Student: The target is actin-related protein 2/3 complex subunit 3: MPAYHSEIEEFQRQVGNMAILPLRTKVRGPAPSVNADNDIIDESLYYFKANVFFRTYEVKSEVDRVLIYITLYITECLKKLARCTSKEQGQQELYAMAIAKFDIPGDAGFPLNSVYSKPDNADLMREYLLQLRQETGYRVLEKVFDTTDDKPNKWWICFARKRFMEKSLSGPGQ

The starting antibody Fv is: VH: EVQLVESGGGLVQPGGSLRLSCAASEFTLSDYQMSWVRQAPGKGLEWVSVIYFDGDSDYADSVKGRFTISRDSSKNTLYLQMNSLRAEDTAVYYCARHLLQLRLEYWGQGTLVTVSS VL: DIQMTQPPSPLFASVGDRVTITCRASQSIIVALAWYQQKPGKAPKLLIYKASTLQSGVPSRFSGSGSETEFTLTISSLQPDDFATYYCQQAYKVPWTFGQGTKVEIK

Predicted structure:
């Protein structure tokens, strides 16, 4: 079964070789806020339970690089939330993780430097990835804590130990 | 050599208007979130306004409706249009560059606005 | 709005002293706190962000700690260059509010 790739074909801006895509978000950052029904984060979440099992993944576009990053980050969110006992704790933990120091393309600790380019503007890349991390975290939180009983949804948490492309954003040195 | 240079301050009467400028060098201003922060004489720091990456903006309640933040990408310059000025707007006005929304990394040296009859 | 409170100034100290400056937030800001140094007639200078992360080029005698609502800036051995006013600022939500400042003065 082939892996799912983004169906988003157009973008106006990029940083490094990653597309800067509009997001359905209140989080400020390089991506413009839109009232679209579906954005790259929605697409990544929709594909996640299928894509996360692939050991290899062909990069077909600058948009796919965004999908890959988000897919790896969803796994980090699930790892963190698996240790949380409430939605409130989860929200605090995911916020702290989003703003923690993280590697970007070109950094020695970044897991996929073979397919991502070092950005000319590292600050812009950090701002964009931060925006993606924060919004993805908010959406994963809602998927995992989807009832009022503070019990995590096991049908999301069960993927916390999967490794998309055999990579992890929380590898050595993170 | 990131530099931010404010200008346009001066003495103005209550009800008057001024436009402050902040010339940015060694970086593209529209790639960053930018703020104005002010400091009344002998007082602390007060955030005034921010312009986001997409050109949207937010304001402190004390200036909302009277102040407008903007930028001109061709001149790499940030602006603060201040209308209906009041005595309590008297301050040194700084422009500052955000990083990761978490910090104001670079500051200009400020420009003084005095609102007095 | 999130209120940031610093104890009344001034704080008197001598060169070589360990100086501790506190900052309290009216609600949790997790770790979204920055510390700034300001000298008379100069713009503020960023020292610490994310409560405990030292800005590049800032001497290692500066450190920050805390989370949620209680935060501390520490100068391990005060130097002549460190007599200044120190502001905390929450970076959690708009409006980004500052404490009133703590002036460190020579004893």
């Amino acid at each position: 079964m082939p892996a799912y790739h983004s169906e988003i074909e157009e973008f106006q801006r990029q940083v490094g070789n990653m597309a800067i895509l509009p997001l359905r978000t209140k989080v400020r950052g390089p991506a413009p806020s839109v009232n679209a029904d579906n954005d790259i984060i929605d697409e990544s979440l929709y594909y996640f339970k299928a894509n996360v099992f692939f050991r290899t993944y062909e990069v077909k576009s600058e948009v796919d690089r965004v999908l890959i990053y988000i897919t790896l980050y969803i796994t980090e969110c699930l790892k963190k939330l698996a240790r949380c006992t409430s939605k409130e704790q989860g929200q605090q933990e995911l916020y702290a993780m989003a703003i923690a120091k993280f590697d970007i393309p070109g950094d020695a600790g970044f897991p996929l430097n073979s397919v991502y380019s070092k950005p000319d503007n590292a600050d812009l890349m950090r701002e964009y990835l931060l925006q993606l991390r924060q919004e993805t975290g908010y959406r994963v939180l809602e998927k995992v804590f989807d009832t009022t009983d503070d019990k995590p949804n096991k049908w999301w948490i069960c993927f916390a130990r999967k490794r998309f492309m055999e990579k992890s954003l929380s590898g050595p040195g993170q | 050599e990131v530099q931010l240079v404010e200008s346009g301050g001066g003495l103005v009467q209550p009800g008057g208007s001024l436009r402050l400028s902040c010339a940015a060098s060694e970086f593209t201003l529209s790639d960053y979130q930018m703020s104005w922060v002010r400091q009344a004489p002998g007082k602390g720091l007060e955030w005034v306004s921010v312009i986001y990456f997409d050109g949207d903006s937010d304001y402190a309640d004390s200036v909302k409706g009277r102040f407008t933040i903007s930028r001109d990408s061709s001149k790499n310059t940030l602006y603060l249009q201040m209308n209906s000025l009041r005595a309590e707007d008297t301050a040194v006005y700084y422009c500052a560059r955000h990083l990761l929304q978490l910090r104001l990394e670079y500051w200009g040296q400020g420009t003084l606005v005095t609102v007095s009859s | 709005d999130i209120q940031m409170t610093q104890p009344p100034s001034p704080l008197f100290a001598s060169v070589g002293d360990r100086v501790t400056i506190t900052c309290r937030a009216s609600q949790s800001i997790i770790v979204a706190l920055a510390w700034y140094q300001q000298k008379p007639g100069k713009a503020p200078k960023l020292l610490i962000y994310k409560a405990s992360t030292l800005q590049s080029g800032v001497p290692s005698r500066f450190s920050g700690s805390g989370s949620e609502t209680e935060f501390t800036l520490t100068i391990s051995s005060l130097q002549p260059d460190d007599f200044a006013t120190y502001y905390c600022q929450q970076a959690y939500k708009v409006p980004w509010t500052f404490g009133q400042g703590t002036k460190v003065e020579i004893k």

Tutor: All structures and binding changes here are computational predictions, not measurements.

Student: Numbering each chain sequentially, what does heavy-chain Q101D do?

Tutor: Predicted affinity decreases sharply. In CDR-H3, Gln101 hydrogen-bonds to the backbone of target Arg28, whereas the variant has no reliable pose. Aspartate is shorter and cannot donate a side-chain hydrogen bond, which may break that link.

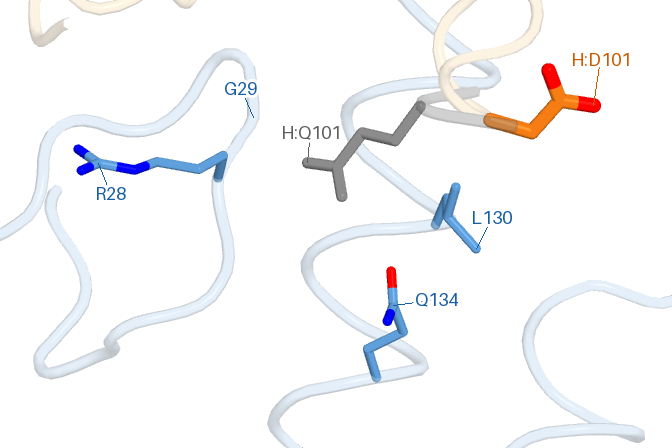
Heavy-chain Q101D overlaid on the parent's pose near target Arg28, Gly29, Leu130 and Gln134, with the old side chain gray, the new orange and the target blue. The close-ups each come from a single predicted structure, whose polar contacts are dashed; the text goes by what most predictions agree on, which may be fewer bonds.

Student: What about heavy-chain L99M?

Tutor: It comes out ahead in the prediction and becomes the parent sequence. Leucine here rests against target Asp123; methionine also reaches Arg126, plausibly through its greater length and flexibility. Elsewhere, heavy-chain Asp31 loses its salt bridge to target Arg13, while heavy-chain Glu105 no longer sits near the like-charged Asp123.

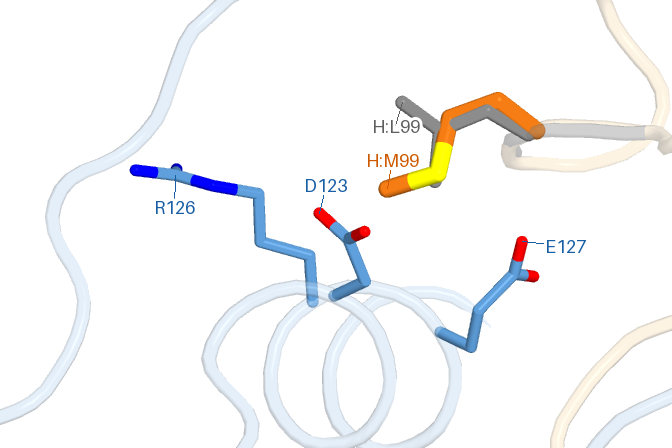
Heavy-chain L99M beside target Asp123, Arg126 and Glu127.

Student: And heavy-chain H98L with R103F?

Tutor: The pair is predicted to impair binding severely. Within CDR-H3, His98 only grazes target Glu127 and Arg103 has no lasting target contact, so the contacts don't explain why this variant cannot be placed confidently.

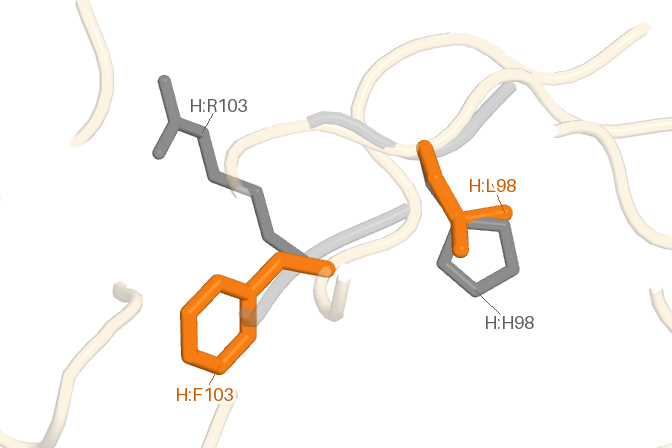
Heavy-chain H98L and R103F, with no target residue close enough to show.

Student: What does heavy-chain H98L do alone?

Tutor: It falls far behind in the prediction, again without a dependable pose. This swap is therefore enough to damage this parent, perhaps because histidine helps shape the loop.

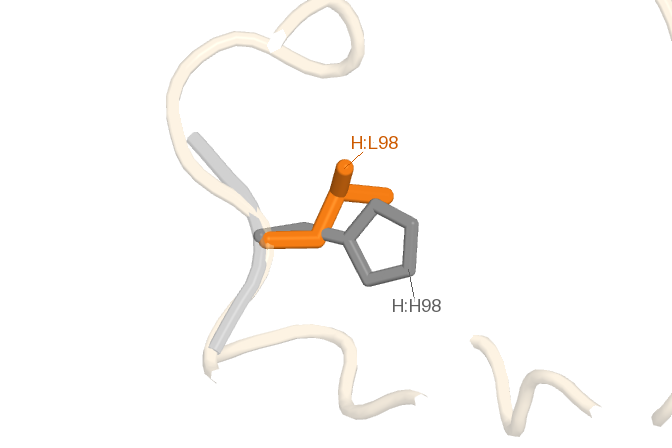
Heavy-chain H98L in close-up.

Student: How about heavy-chain Y52F and L102V with light-chain Y92I?

Tutor: Predicted affinity decreases greatly. The original residues lie against target Arg28, Ile99 and Tyr95, respectively, and the variant's placement is uncertain. Removing a hydroxyl, shortening a side chain and losing a ring could each loosen the fit, but their effects can't be separated.

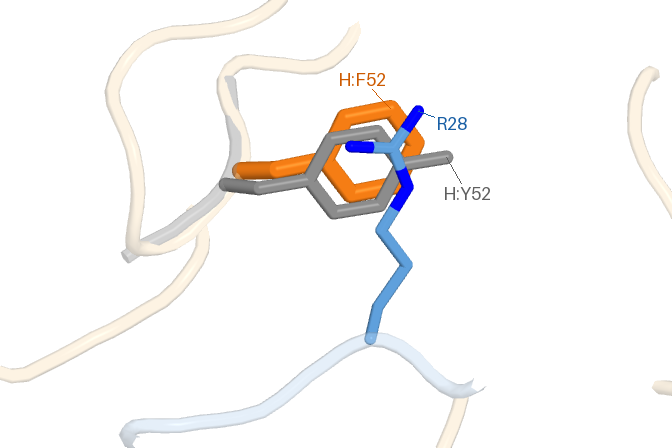
Heavy-chain Y52F beside target Arg28.

Student: What happens with heavy-chain M99L and Q101R?

Tutor: They come out far behind in the prediction. Met99 contacts target Asp123 and Arg126, and Gln101 lies against target Arg28; no trustworthy pose emerges for their replacements. Besides undoing the earlier gain, the variant may put a positive charge too close to Arg28.

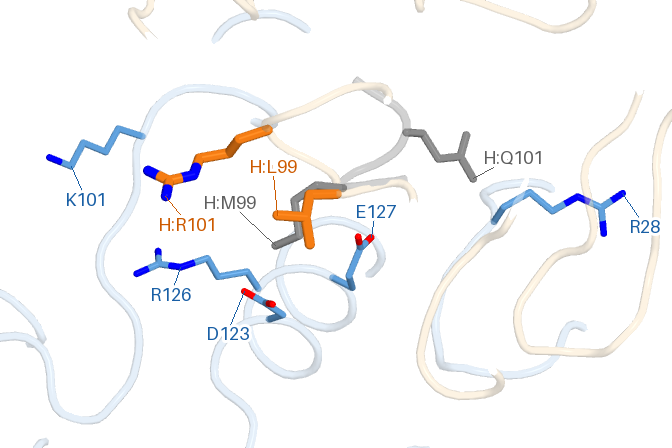
Heavy-chain Q101R and M99L overlaid on the parent's pose near target Arg28, Lys101, Asp123, Arg126 and Glu127.

Student: And heavy-chain D54T, in CDR-H2?

Tutor: It is predicted to impair binding badly, leaving no convincing pose. Asp54 merely brushes target Ser33, which explains little. Aspartate often stabilizes turns, so branched threonine might distort this loop.

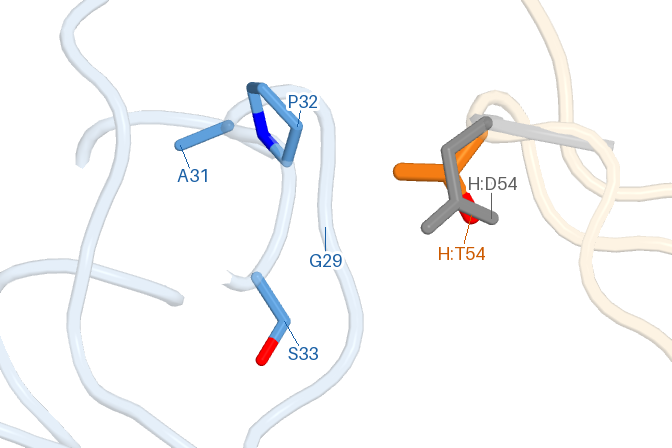
Heavy-chain D54T overlaid on the parent's pose near target Gly29, Ala31, Pro32 and Ser33.

Student: What about heavy-chain L100H with light-chain I30V and A91I?

Tutor: There is a large decrease in predicted affinity. Heavy-chain Leu100 nestles against target Arg126, Glu127 and Leu130, with a backbone hydrogen bond to Glu127. Light-chain Ile30 meets target Gln92 and Tyr95, and light-chain Ala91 skims Tyr95. The variant has no reliable pose. Polar histidine may suit leucine's site poorly, though any of the swaps could contribute.

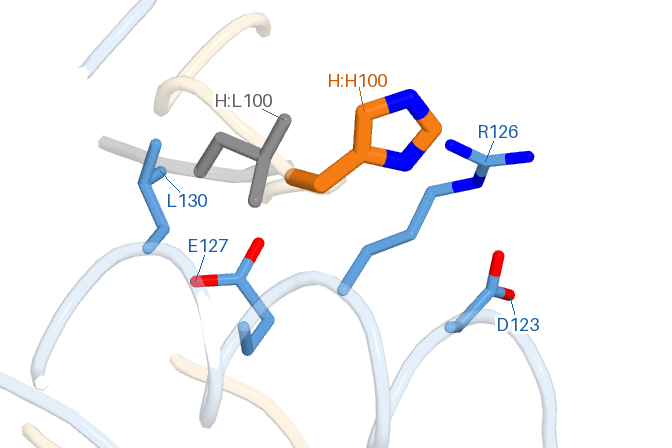
Heavy-chain L100H with target Asp123, Arg126, Glu127 and Leu130.

Student: How about heavy-chain S57A with light-chain A91L?

Tutor: Predicted affinity increases, and both swaps join the parent sequence. Heavy-chain position 57 has no consistent target contact either way, and light-chain position 91 still only skims target Tyr95. The contacts don't explain the gain, and neither swap can be credited alone.

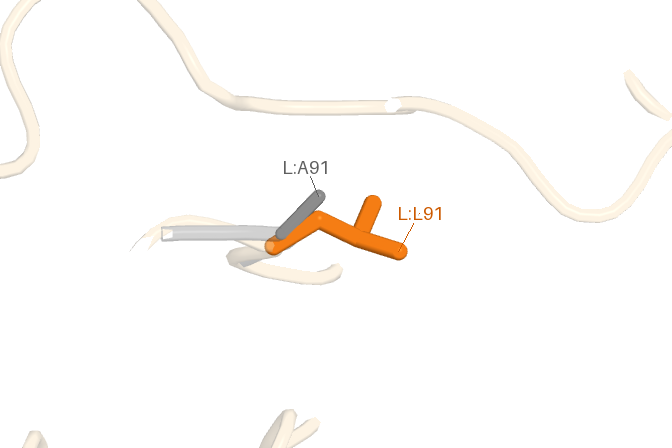
Light-chain A91L in close-up.

Student: What do heavy-chain R103F and L104F do with light-chain V94L?

Tutor: This variant lands far behind in the prediction. None of these positions steadily touches the target, before or after. Yet heavy-chain Met99 loses contact with target Asp123, and heavy-chain Leu100 loses its packing against Arg126 and Glu127. Heavy-chain Gln101 gains hydrogen bonds to Glu127, apparently too little compensation.

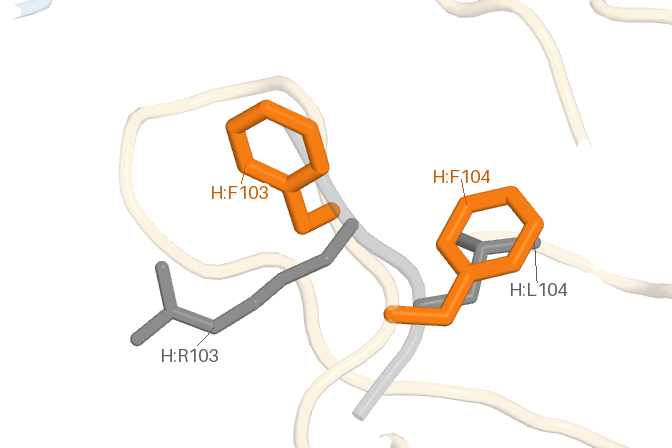
Heavy-chain R103F and L104F in close-up.

Student: And heavy-chain R103F and L104F with light-chain S52N instead?

Tutor: Again, predicted affinity decreases steeply. The swapped positions still lack stable target contacts, and heavy-chain Gln101 gains the same bonds. Heavy-chain Met99 and Leu100 lose target Asp123 and Arg126, respectively, and heavy-chain Asp58 loses its salt bridge to target Arg28. The shared phenylalanine pair may be reshaping CDR-H3.

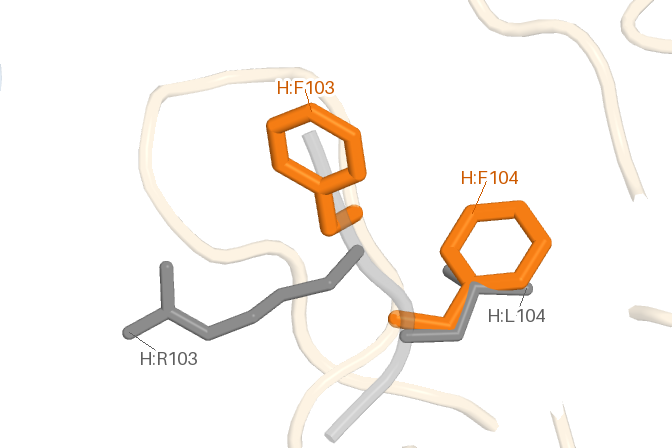
Heavy-chain R103F and L104F, with no target residue near enough to draw.

Student: What about heavy-chain H98L, R103F and E105D together?

Tutor: They are predicted to improve binding, and all three enter the parent sequence. In the preceding parent, none of these positions holds a target contact; afterward, Leu98 just grazes target Glu127, hardly an explanation. The earlier penalty for H98L with R103F evidently depends on context. Shorter Asp105, the inherited S57A and A91L swaps, or some combination may accommodate the pair.

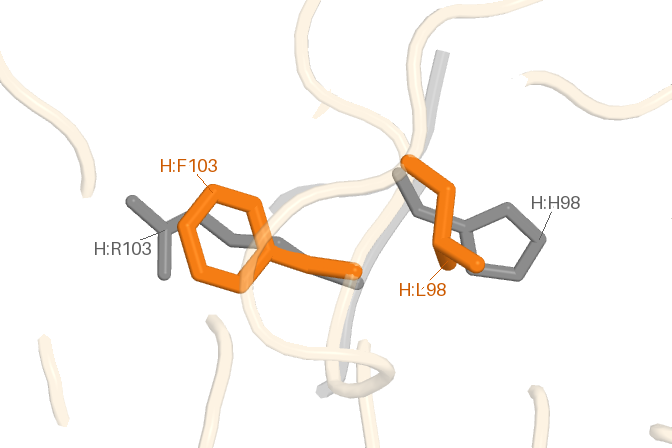
Heavy-chain H98L and R103F in close-up.

Student: How does heavy-chain D31Q fare with light-chain Y92T?

Tutor: It comes out behind in the prediction. Heavy-chain position 31 keeps its hydrogen bond to target Asn121, but light-chain Thr92 scarcely reaches target Tyr95, where tyrosine packs. Losing that aromatic contact is the likelier cause, although it isn't isolated.

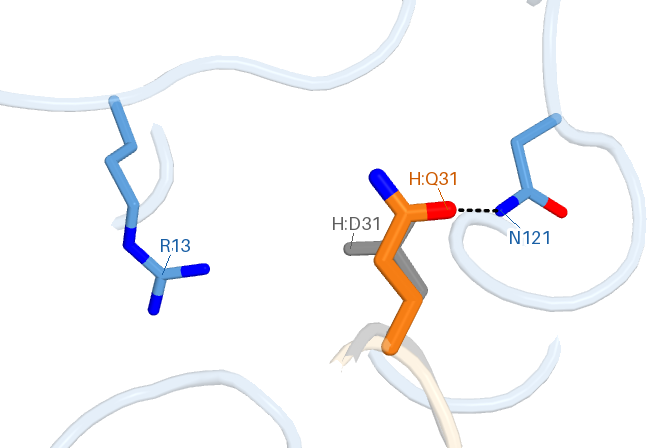
Heavy-chain D31Q near target Arg13 and Asn121.

Student: And heavy-chain F53Y, M99Y and D105Q?

Tutor: Together they are predicted to impair binding greatly. Tyr53 keeps phenylalanine's contacts with target Gly29, Pro30 and Glu127 and adds Leu124. Where Met99 now meets only target Asp123, Tyr99 also hydrogen-bonds to it and reaches Arg126 and Glu127. Position 105 remains without a steady contact. These added contacts don't explain the loss; the extra bulk may introduce strain.

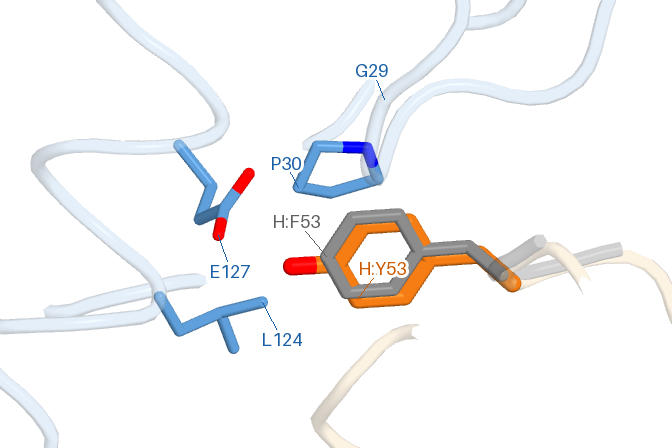
Heavy-chain F53Y with target Gly29, Pro30, Leu124 and Glu127.

Student: Which design is best overall?

Tutor: The one carrying heavy-chain S57A, H98L, L99M, R103F and E105D with light-chain A91L. It comes out far ahead of the start in the prediction, with a confidently modelled interface: VH: EVQLVESGGGLVQPGGSLRLSCAASEFTLSDYQMSWVRQAPGKGLEWVSVIYFDGDADYADSVKGRFTISRDSSKNTLYLQMNSLRAEDTAVYYCARLMLQLFLDYWGQGTLVTVSS VL: DIQMTQPPSPLFASVGDRVTITCRASQSIIVALAWYQQKPGKAPKLLIYKASTLQSGVPSRFSGSGSETEFTLTISSLQPDDFATYYCQQLYKVPWTFGQGTKVEIK

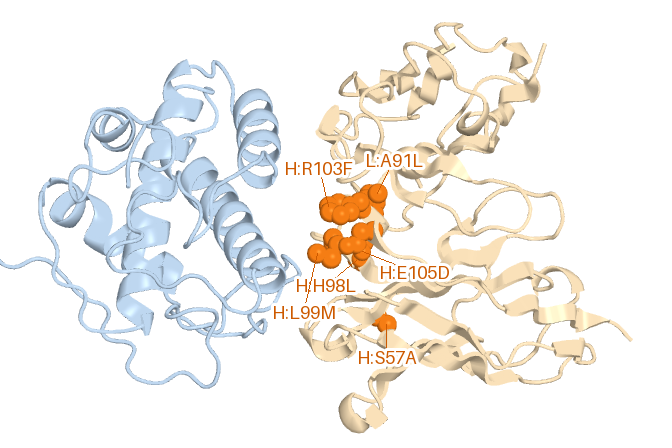
The final complex, with the target pale blue, the binder pale orange and side chains that differ from the start as orange spheres.

Student: What does this target want from a binder?

Tutor: In the heavy chain, the predictions favor flexible Met99 against target Asp123, aliphatic Leu100 against Arg126, Glu127 and Leu130, and Leu102 against Ile99. Target Arg28 takes a backbone hydrogen bond from neutral heavy-chain Gln101, salt bridges from Asp56 and Asp58, and packing from Tyr52. Heavy-chain Phe53 covers target Gly29 and Pro30, while heavy-chain Asp31 and Tyr32 hydrogen-bond to target Asn121 and Asp123.

From the light chain, they favor nonpolar Ile30 and Ala32 and aromatic Tyr92 around target Tyr95, with Val31 and Lys50 against target Ile99.

They disfavor a charge at heavy-chain 101, threonine at heavy-chain 54, and combinations that put phenylalanine at both heavy-chain 103 and 104 or remove the ring at light-chain 92. More contacts need not mean higher predicted affinity, and loop positions that hardly touch the target should be judged together with their neighbors.